Mutating a nanobody against bacterial chorismate mutase

Target, bacterial chorismate mutase: MAAKKNDKDQHVRELEALRRRIDDLDARLLRLLNERARYSAAIGTLKTEKKLPIYDPDREETIFKRLVELNTGPLSGKAVIRLFERIIDESRLLQKHISLGLEEEVGRL

Starting nanobody, numbered sequentially like the target: EVQLVESGGGLVQAGGSLRLSCAASGRTDSINLIGWFRQAPGKERTFVARILMIGGSTYYADSVKGRFTISRDNAKNTVYLQMNSLKPEDTAIYYCAALVFDTEKGFTRYWGQGTQVTVSS

The predicted pose of the binder on its target:
Amino acid sequence: MAAKKNDKDQHVRELEALRRRIDDLDARLLRLLNERARYSAAIGTLKTEKKLPIYDPDREETIFKRLVELNTGPLSGKAVIRLFERIIDESRLLQKHISLGLEEEVGRL
Amino acid sequence: EVQLVESGGGLVQAGGSLRLSCAASGRTDSINLIGWFRQAPGKERTFVARILMIGGSTYYADSVKGRFTISRDNAKNTVYLQMNSLKPEDTAIYYCAALVFDTEKGFTRYWGQGTQVTVSS
């Protein structure tokens, strides 16, 4: 009874420790994603001013090829592509919001 | 969350120069760009110039190209508008604005209080 309870408590502590490490990684990933978003916003401003399209499939393909080449696992190449597709989708949305906001505030007068 | 304070306005004769300053404070790492706008009496507010916080790229309204220069202090969160070859048509209240990231709307714009520039003949 007491020995089995102590083993269970040890397994729970070990699981909680691993989860805390994941939580730290998630916070660091979020910081990096927001840093990337700031650069995407700067790019979106330039695109709007130079009347360049938001969607750039050649650039996106270049990003995917580079990331697959850098990948060492355990994420598969397909998993890396799926994750970055979501990141790039959000970057395009941010750039679209900037384009619409800049047009309304700056150029319509 | 972001505060902007303009300074440097005043009265100047045509052909003269002024330098406007915009000091930013608060969440300055969240600023995408800082720009200058102006509003002449009885007119709508119009764009003058802006500078990107990342990369330092500048952009100007056609009416001020070659006469005005926007720049940034590397050591401070201060943006400048150097206005040369001033004309009576440049007379306006000059506003500094910041485009700041917003977690719900993507961005929010903050405005300073404005500084008067008067160019006499």

Nothing was measured at the bench; all structures and effects on binding are computed predictions.

The first variant was Y59R, in CDR2, where the binder's Tyr59 lay against the target's Glu49. In silico, it raised affinity and became the reference. Arg59 formed a salt bridge with Glu49, and a cation probably suited that carboxylate better than a ring had. In CDR3, Phe101 also moved from the target's Arg38 and Ala41 to Leu94.

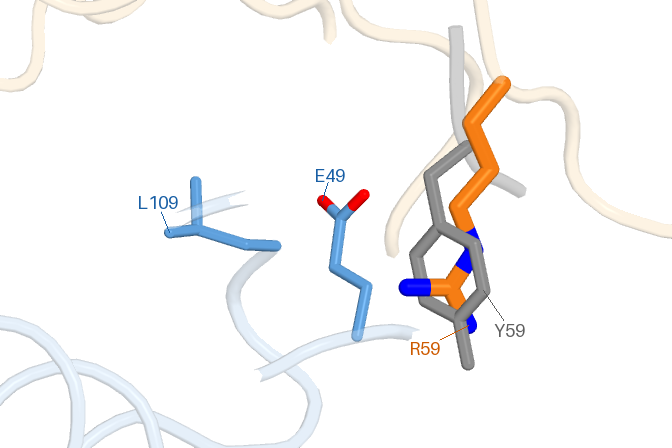
Y59R beside the target's Glu49 and Leu109, with the old side chain gray, the new one orange and target residues blue. Throughout, dashed lines are the polar contacts of just the one model drawn; the text goes by what most predictions agree on, which may be fewer bonds.

R59Y/G106L restored that tyrosine and replaced Gly106 of CDR3, whose backbone hydrogen-bonded to the target's His97. With both installed, the binder was predicted to be inferior, and the reference stood. Leu106 reached His97 and Ile98, but Tyr59 found no lasting partner. Losing the salt bridge could explain the decline, so the leucine could not be judged separately.

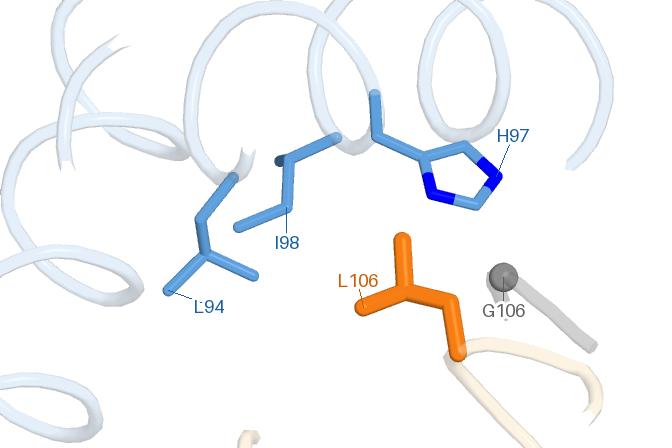
G106L with the target's Leu94, His97 and Ile98.

R109K changed a CDR3 arginine that touched the target's Leu109 and paired with Glu105. The computed verdict was inconsequential, and arginine stayed. Lysine gave up Leu109 but kept the salt bridge, suggesting that either cation would serve.

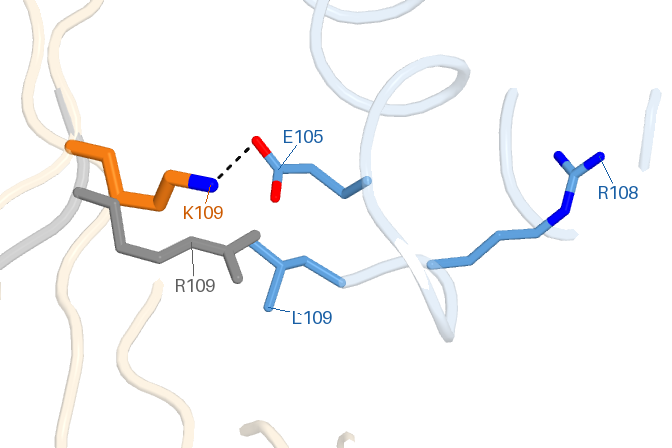
R109K with the target's Glu105, Arg108 and Leu109.

G106Y returned to the glycine whose backbone met the target's His97. This variant showed better predicted binding and became the reference. Tyr106 lay across Leu93, Leu94 and His97, and the pose shifted, bringing the binder's Phe101 back to Arg38 and Ala41. The ring presumably covered a largely nonpolar helix face that glycine could not.

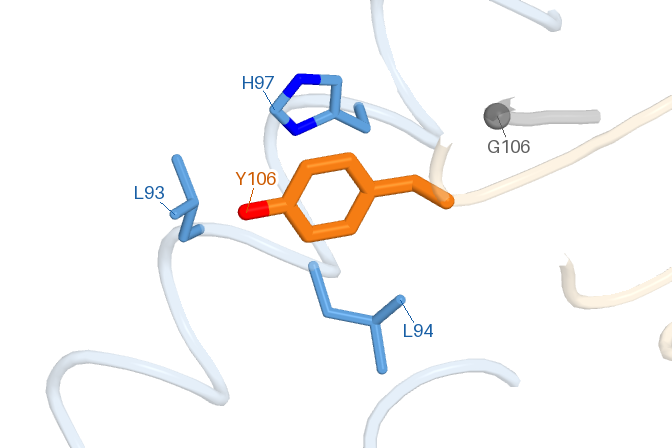
G106Y with the target's Leu93, Leu94 and His97.

I54L/Y106T altered that tyrosine along with Ile54 of CDR2, which rested on the target's Arg38, Tyr39 and Ala42. Modelled affinity fell below the reference, and neither mutation was kept. Leu54 lost Ala42, while Thr106 made no persistent contact. Threonine was probably too short to replace the ring, though either change could have contributed.

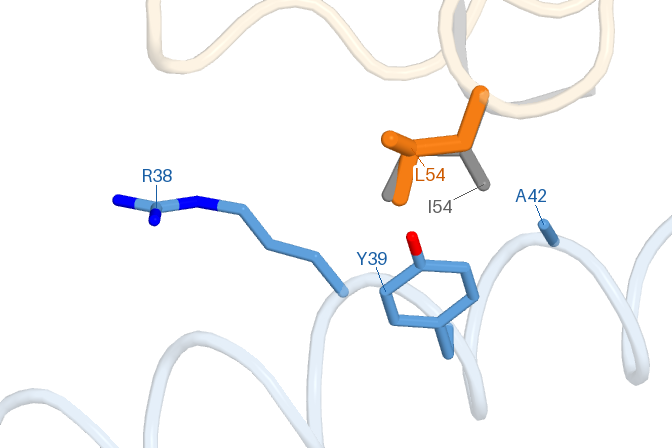
I54L with the target's Arg38, Tyr39 and Ala42.

S30R replaced a CDR1 serine that had no regular contact with the target. The prediction was probably indistinguishable from the reference, so serine remained. Arginine found no partner either, as might be expected outside the interface.

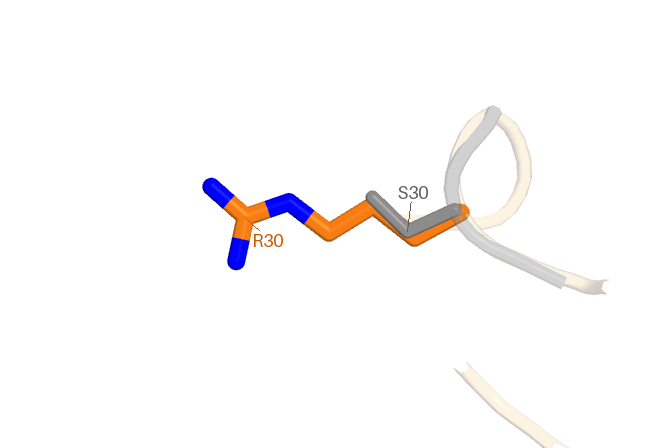
S30R, with no target residue near enough to draw.

F101Y/F107I changed two CDR3 rings: Phe101, on the target's Arg38 and Ala41, and Phe107, on Leu94, His97 and Ile98. In silico, the pair left affinity about the same and was set aside. Tyr101 kept the old contacts, whereas Ile107 held only Ile98. Elsewhere, the binder's Leu99 reached Leu102 and its Arg109 paired with Glu104. Both mutations may have been tolerated, or gains and losses may have cancelled.

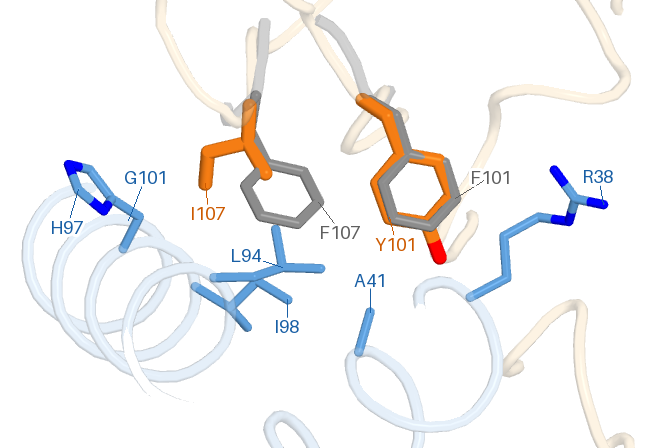
F101Y/F107I with the target's Arg38, Ala41, Leu94, His97, Ile98 and Gly101.

L52F/F107Q varied Phe107 again, together with Leu52 of CDR2, which sat on the target's Thr45 and Leu46. With these installed, the binder was predicted to be far inferior, and both were dropped. Phe52 kept the same neighbors and Gln107 touched only Ile98, while the binder's Asn32 lost its hydrogen bond to Thr45 and Arg59 no longer lay against Glu49. A bulky ring may have disturbed the fit, or an amide may have suited the nonpolar patch poorly.

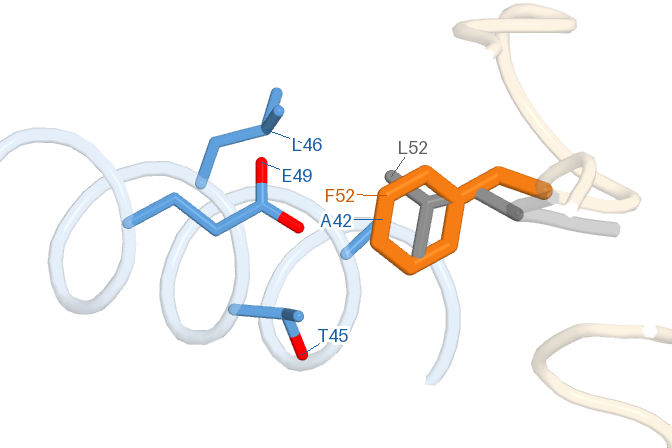
L52F with the target's Ala42, Thr45, Leu46 and Glu49.

F107V was a single replacement of the ring on the target's Leu94, His97 and Ile98. The computed verdict was beneficial, making this the reference. Val107 retained His97 and Ile98, and the binder's Phe101 took up Leu94, although framework Phe47 lost the target's Leu109. A compact hydrophobic residue perhaps let the loop settle better against the helix.

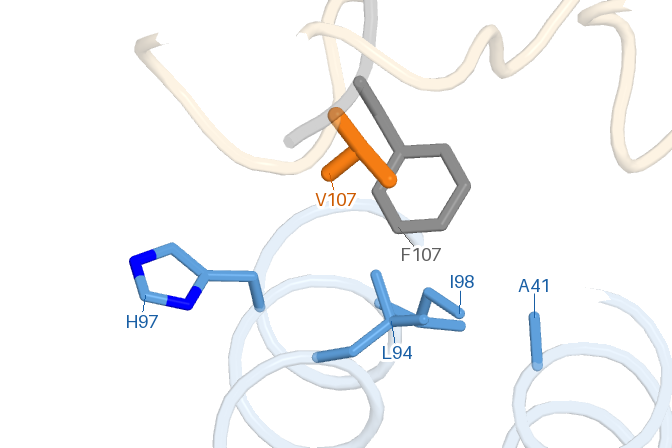
F107V with the target's Ala41, Leu94, His97 and Ile98.

L52K/V107P replaced the leucine on the target's Thr45 and Leu46 and the valine on His97 and Ile98. The variant showed far poorer predicted binding and was discarded. It could not be placed reliably on the target, so its contacts were unknown. Burying a lysine is costly, and proline restricts a loop's backbone; either might have been responsible.

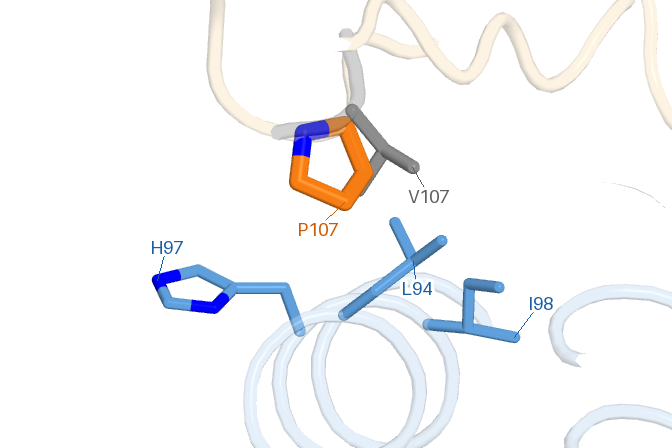
V107P, with the variant overlaid on the reference pose, beside the target's Leu94, His97 and Ile98.

S57T added a methyl group to a CDR2 serine that only grazed the target's Leu46. Predicted affinity held at about the reference level, and serine stayed. Threonine merely brushed Leu46 too, apparently burying little more surface.

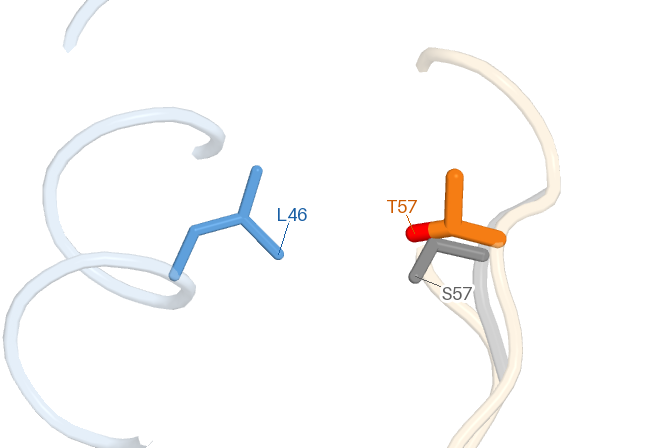
S57T with the target's Leu46.

L99M/R109K changed two CDR3 residues. Leu99 touched the target's Ile98, while Arg109 lay against Glu105 and hydrogen-bonded to the backbone of Gly101. The model marked the pair as probably tighter, and it became the reference. Met99 spread over Ile98, Gly101 and Leu102, and Lys109 kept the hydrogen bond while forming salt bridges with Glu104 and Glu105. R109K alone had been neutral, which hinted at the flexible methionine, but that was in an earlier background, so the credit remained with the pair.

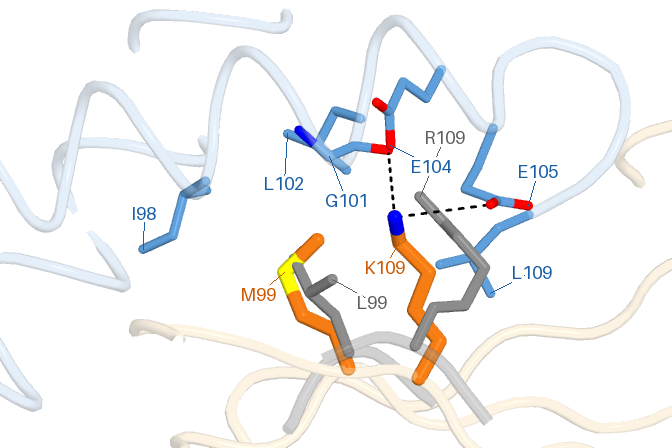
L99M/R109K with the target's Ile98, Gly101, Leu102, Glu104, Glu105 and Leu109.

N32F/R50A replaced Asn32 of CDR1, hydrogen-bonded to the target's Thr45, and Arg50 of CDR2, salt-bridged to Glu49. In silico, affinity dropped sharply, and the reference stood. Phe32 reached Ala41 and Ile98, but Ala50 had no stable contact and the binder's Leu52 slipped off Ala42 and Leu46. New hydrogen bonds from Asp29 to the target's Arg38 and from Tyr106 to Glu90 evidently did not compensate. The missing salt bridge was a plausible cause, though not isolated here.

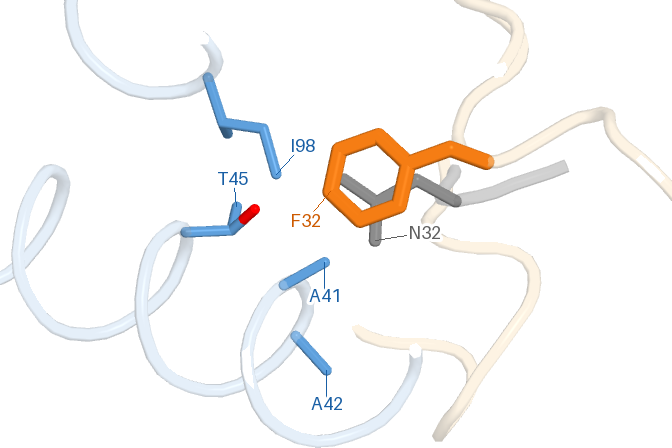
N32F with the target's Ala41, Ala42, Thr45 and Ile98.

Y106Q exchanged the ring covering the target's Leu93, Leu94 and His97 for an amide. With glutamine installed, the binder was predicted to be inferior, so tyrosine stayed. Gln106 touched only His97, supporting the idea that this position profited from covering the leucines.

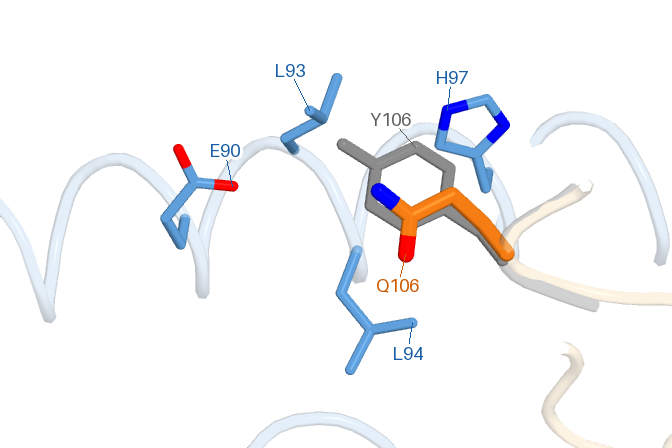
Y106Q with the target's Glu90, Leu93, Leu94 and His97.

F101I replaced the ring that spanned the target's Arg38, Ala41 and Leu94. The computed verdict was detrimental, and phenylalanine was retained. Ile101 kept Ala41 and Leu94 and gained Ile98, but lost Arg38, while the binder's Leu52 left Ala42. Since tyrosine had also reached Arg38, a flat aromatic ring seemed to suit that arginine better than a branched chain.

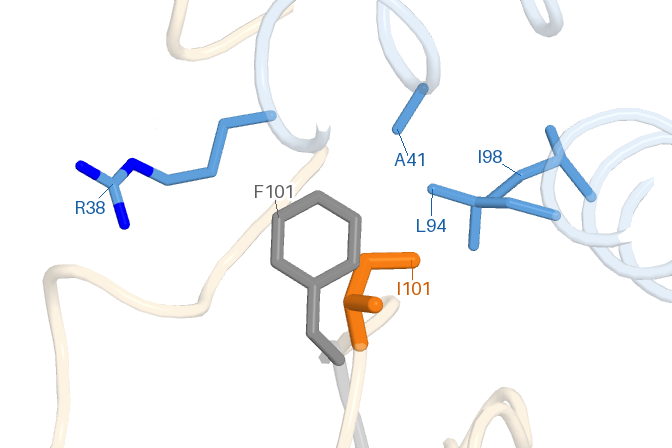
F101I with the target's Arg38, Ala41, Leu94 and Ile98.

R50G removed the side chain that paired with the target's Glu49. The variant showed much poorer predicted binding and was not kept. Gly50 made no lasting contact, and the binder's Arg59 lost its own salt bridge to Glu49. Arg50 thus appeared to anchor this region, although glycine may also have loosened the backbone. Its loss could have sufficed to explain N32F/R50A.

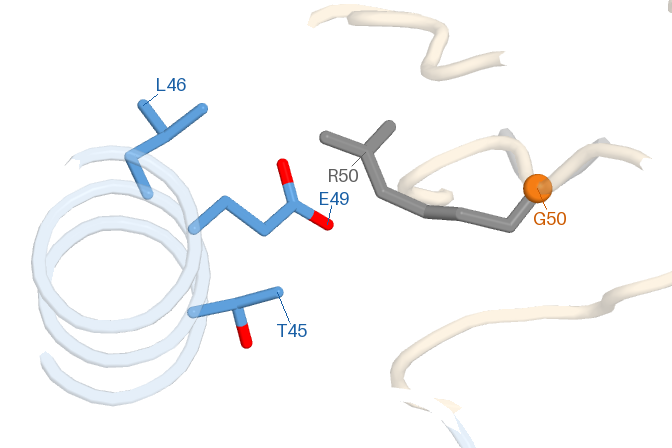
R50G with the target's Thr45, Leu46 and Glu49.

N32L/L33D changed adjacent CDR1 residues: Asn32, hydrogen-bonded to the target's Thr45, and Leu33, which only skimmed Thr45 and Leu102. Predicted affinity improved over the reference, and both were carried forward. Leu32 nestled against Ala41, Ala42 and Ile98, and Asp33 formed a salt bridge with Arg108. The binder's framework Thr46 and Phe47 also engaged the target's Val106, with Phe47 adding a backbone hydrogen bond and touching Gly107. These gains apparently outweighed the loss of Arg59's salt bridge and some packing by Ile54 and Met99, but the two mutations could not be credited separately.

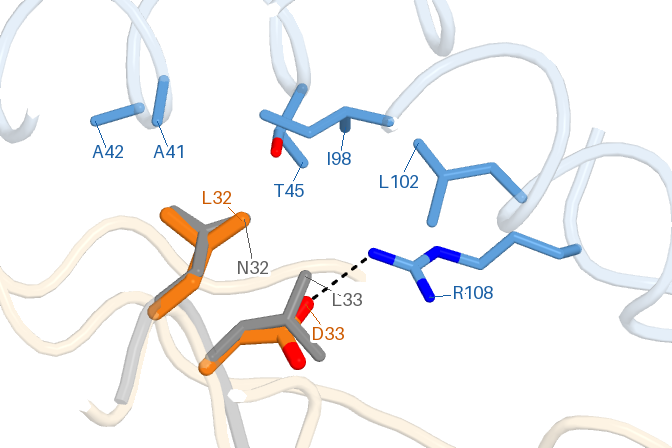
N32L/L33D with the target's Ala41, Ala42, Thr45, Ile98, Leu102 and Arg108.

That variant, carrying N32L/L33D/Y59R/L99M/G106Y/F107V/R109K, was the best overall. It was predicted to bind far better than the starting nanobody, with a confidently modelled interface.

Final sequence: EVQLVESGGGLVQAGGSLRLSCAASGRTDSILDIGWFRQAPGKERTFVARILMIGGSTRYADSVKGRFTISRDNAKNTVYLQMNSLKPEDTAIYYCAAMVFDTEKYVTKYWGQGTQVTVSS

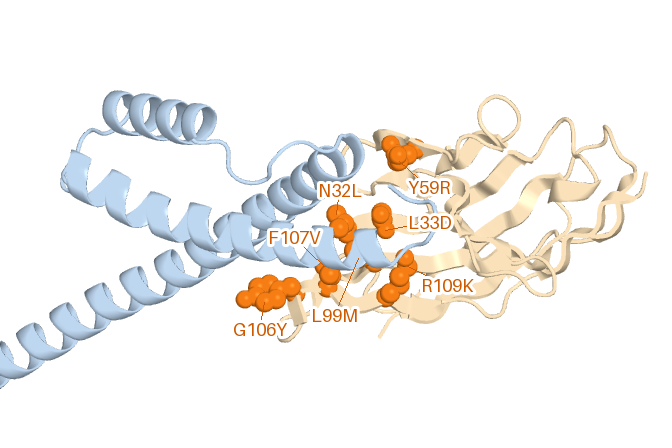
The final complex, with the target pale blue, the binder pale orange and side chains differing from the start as orange spheres.

Taken together, the predictions favored nonpolar cover on the target's helices, bordered by complementary charges. Along the Arg38 to Glu49 stretch, they favored an aromatic at binder position 101, against Arg38 and Ala41, and above all Arg50 opposite Glu49. Arg59 helped when introduced, though it finally just rested on Glu49 and hydrogen-bonded to the backbone of the target's Arg108. The binder's Leu52 and Ile54 covered Thr45, Leu46, Arg38 and Tyr39, and were never varied alone.

Along the target's Leu93 to Leu102 stretch, the preference was for tyrosine at binder position 106 and a small hydrophobic valine at 107. Met99 and Lys109 were favored together, with a cation at 109 facing the target's Glu105. Leu32 and Asp33 were likewise favored as a pair, the leucine spanning both helices and the aspartate meeting the target's Arg108, in a tail also held by the nanobody framework.

The predictions argued against stripping Arg50, putting a polar, nonaromatic residue at 106, or exchanging the ring at 101 for isoleucine. Combinations placing phenylalanine or lysine at 52 with glutamine or proline at 107 fared very poorly, and the mutations tried at 30 and 57 offered no computed gain.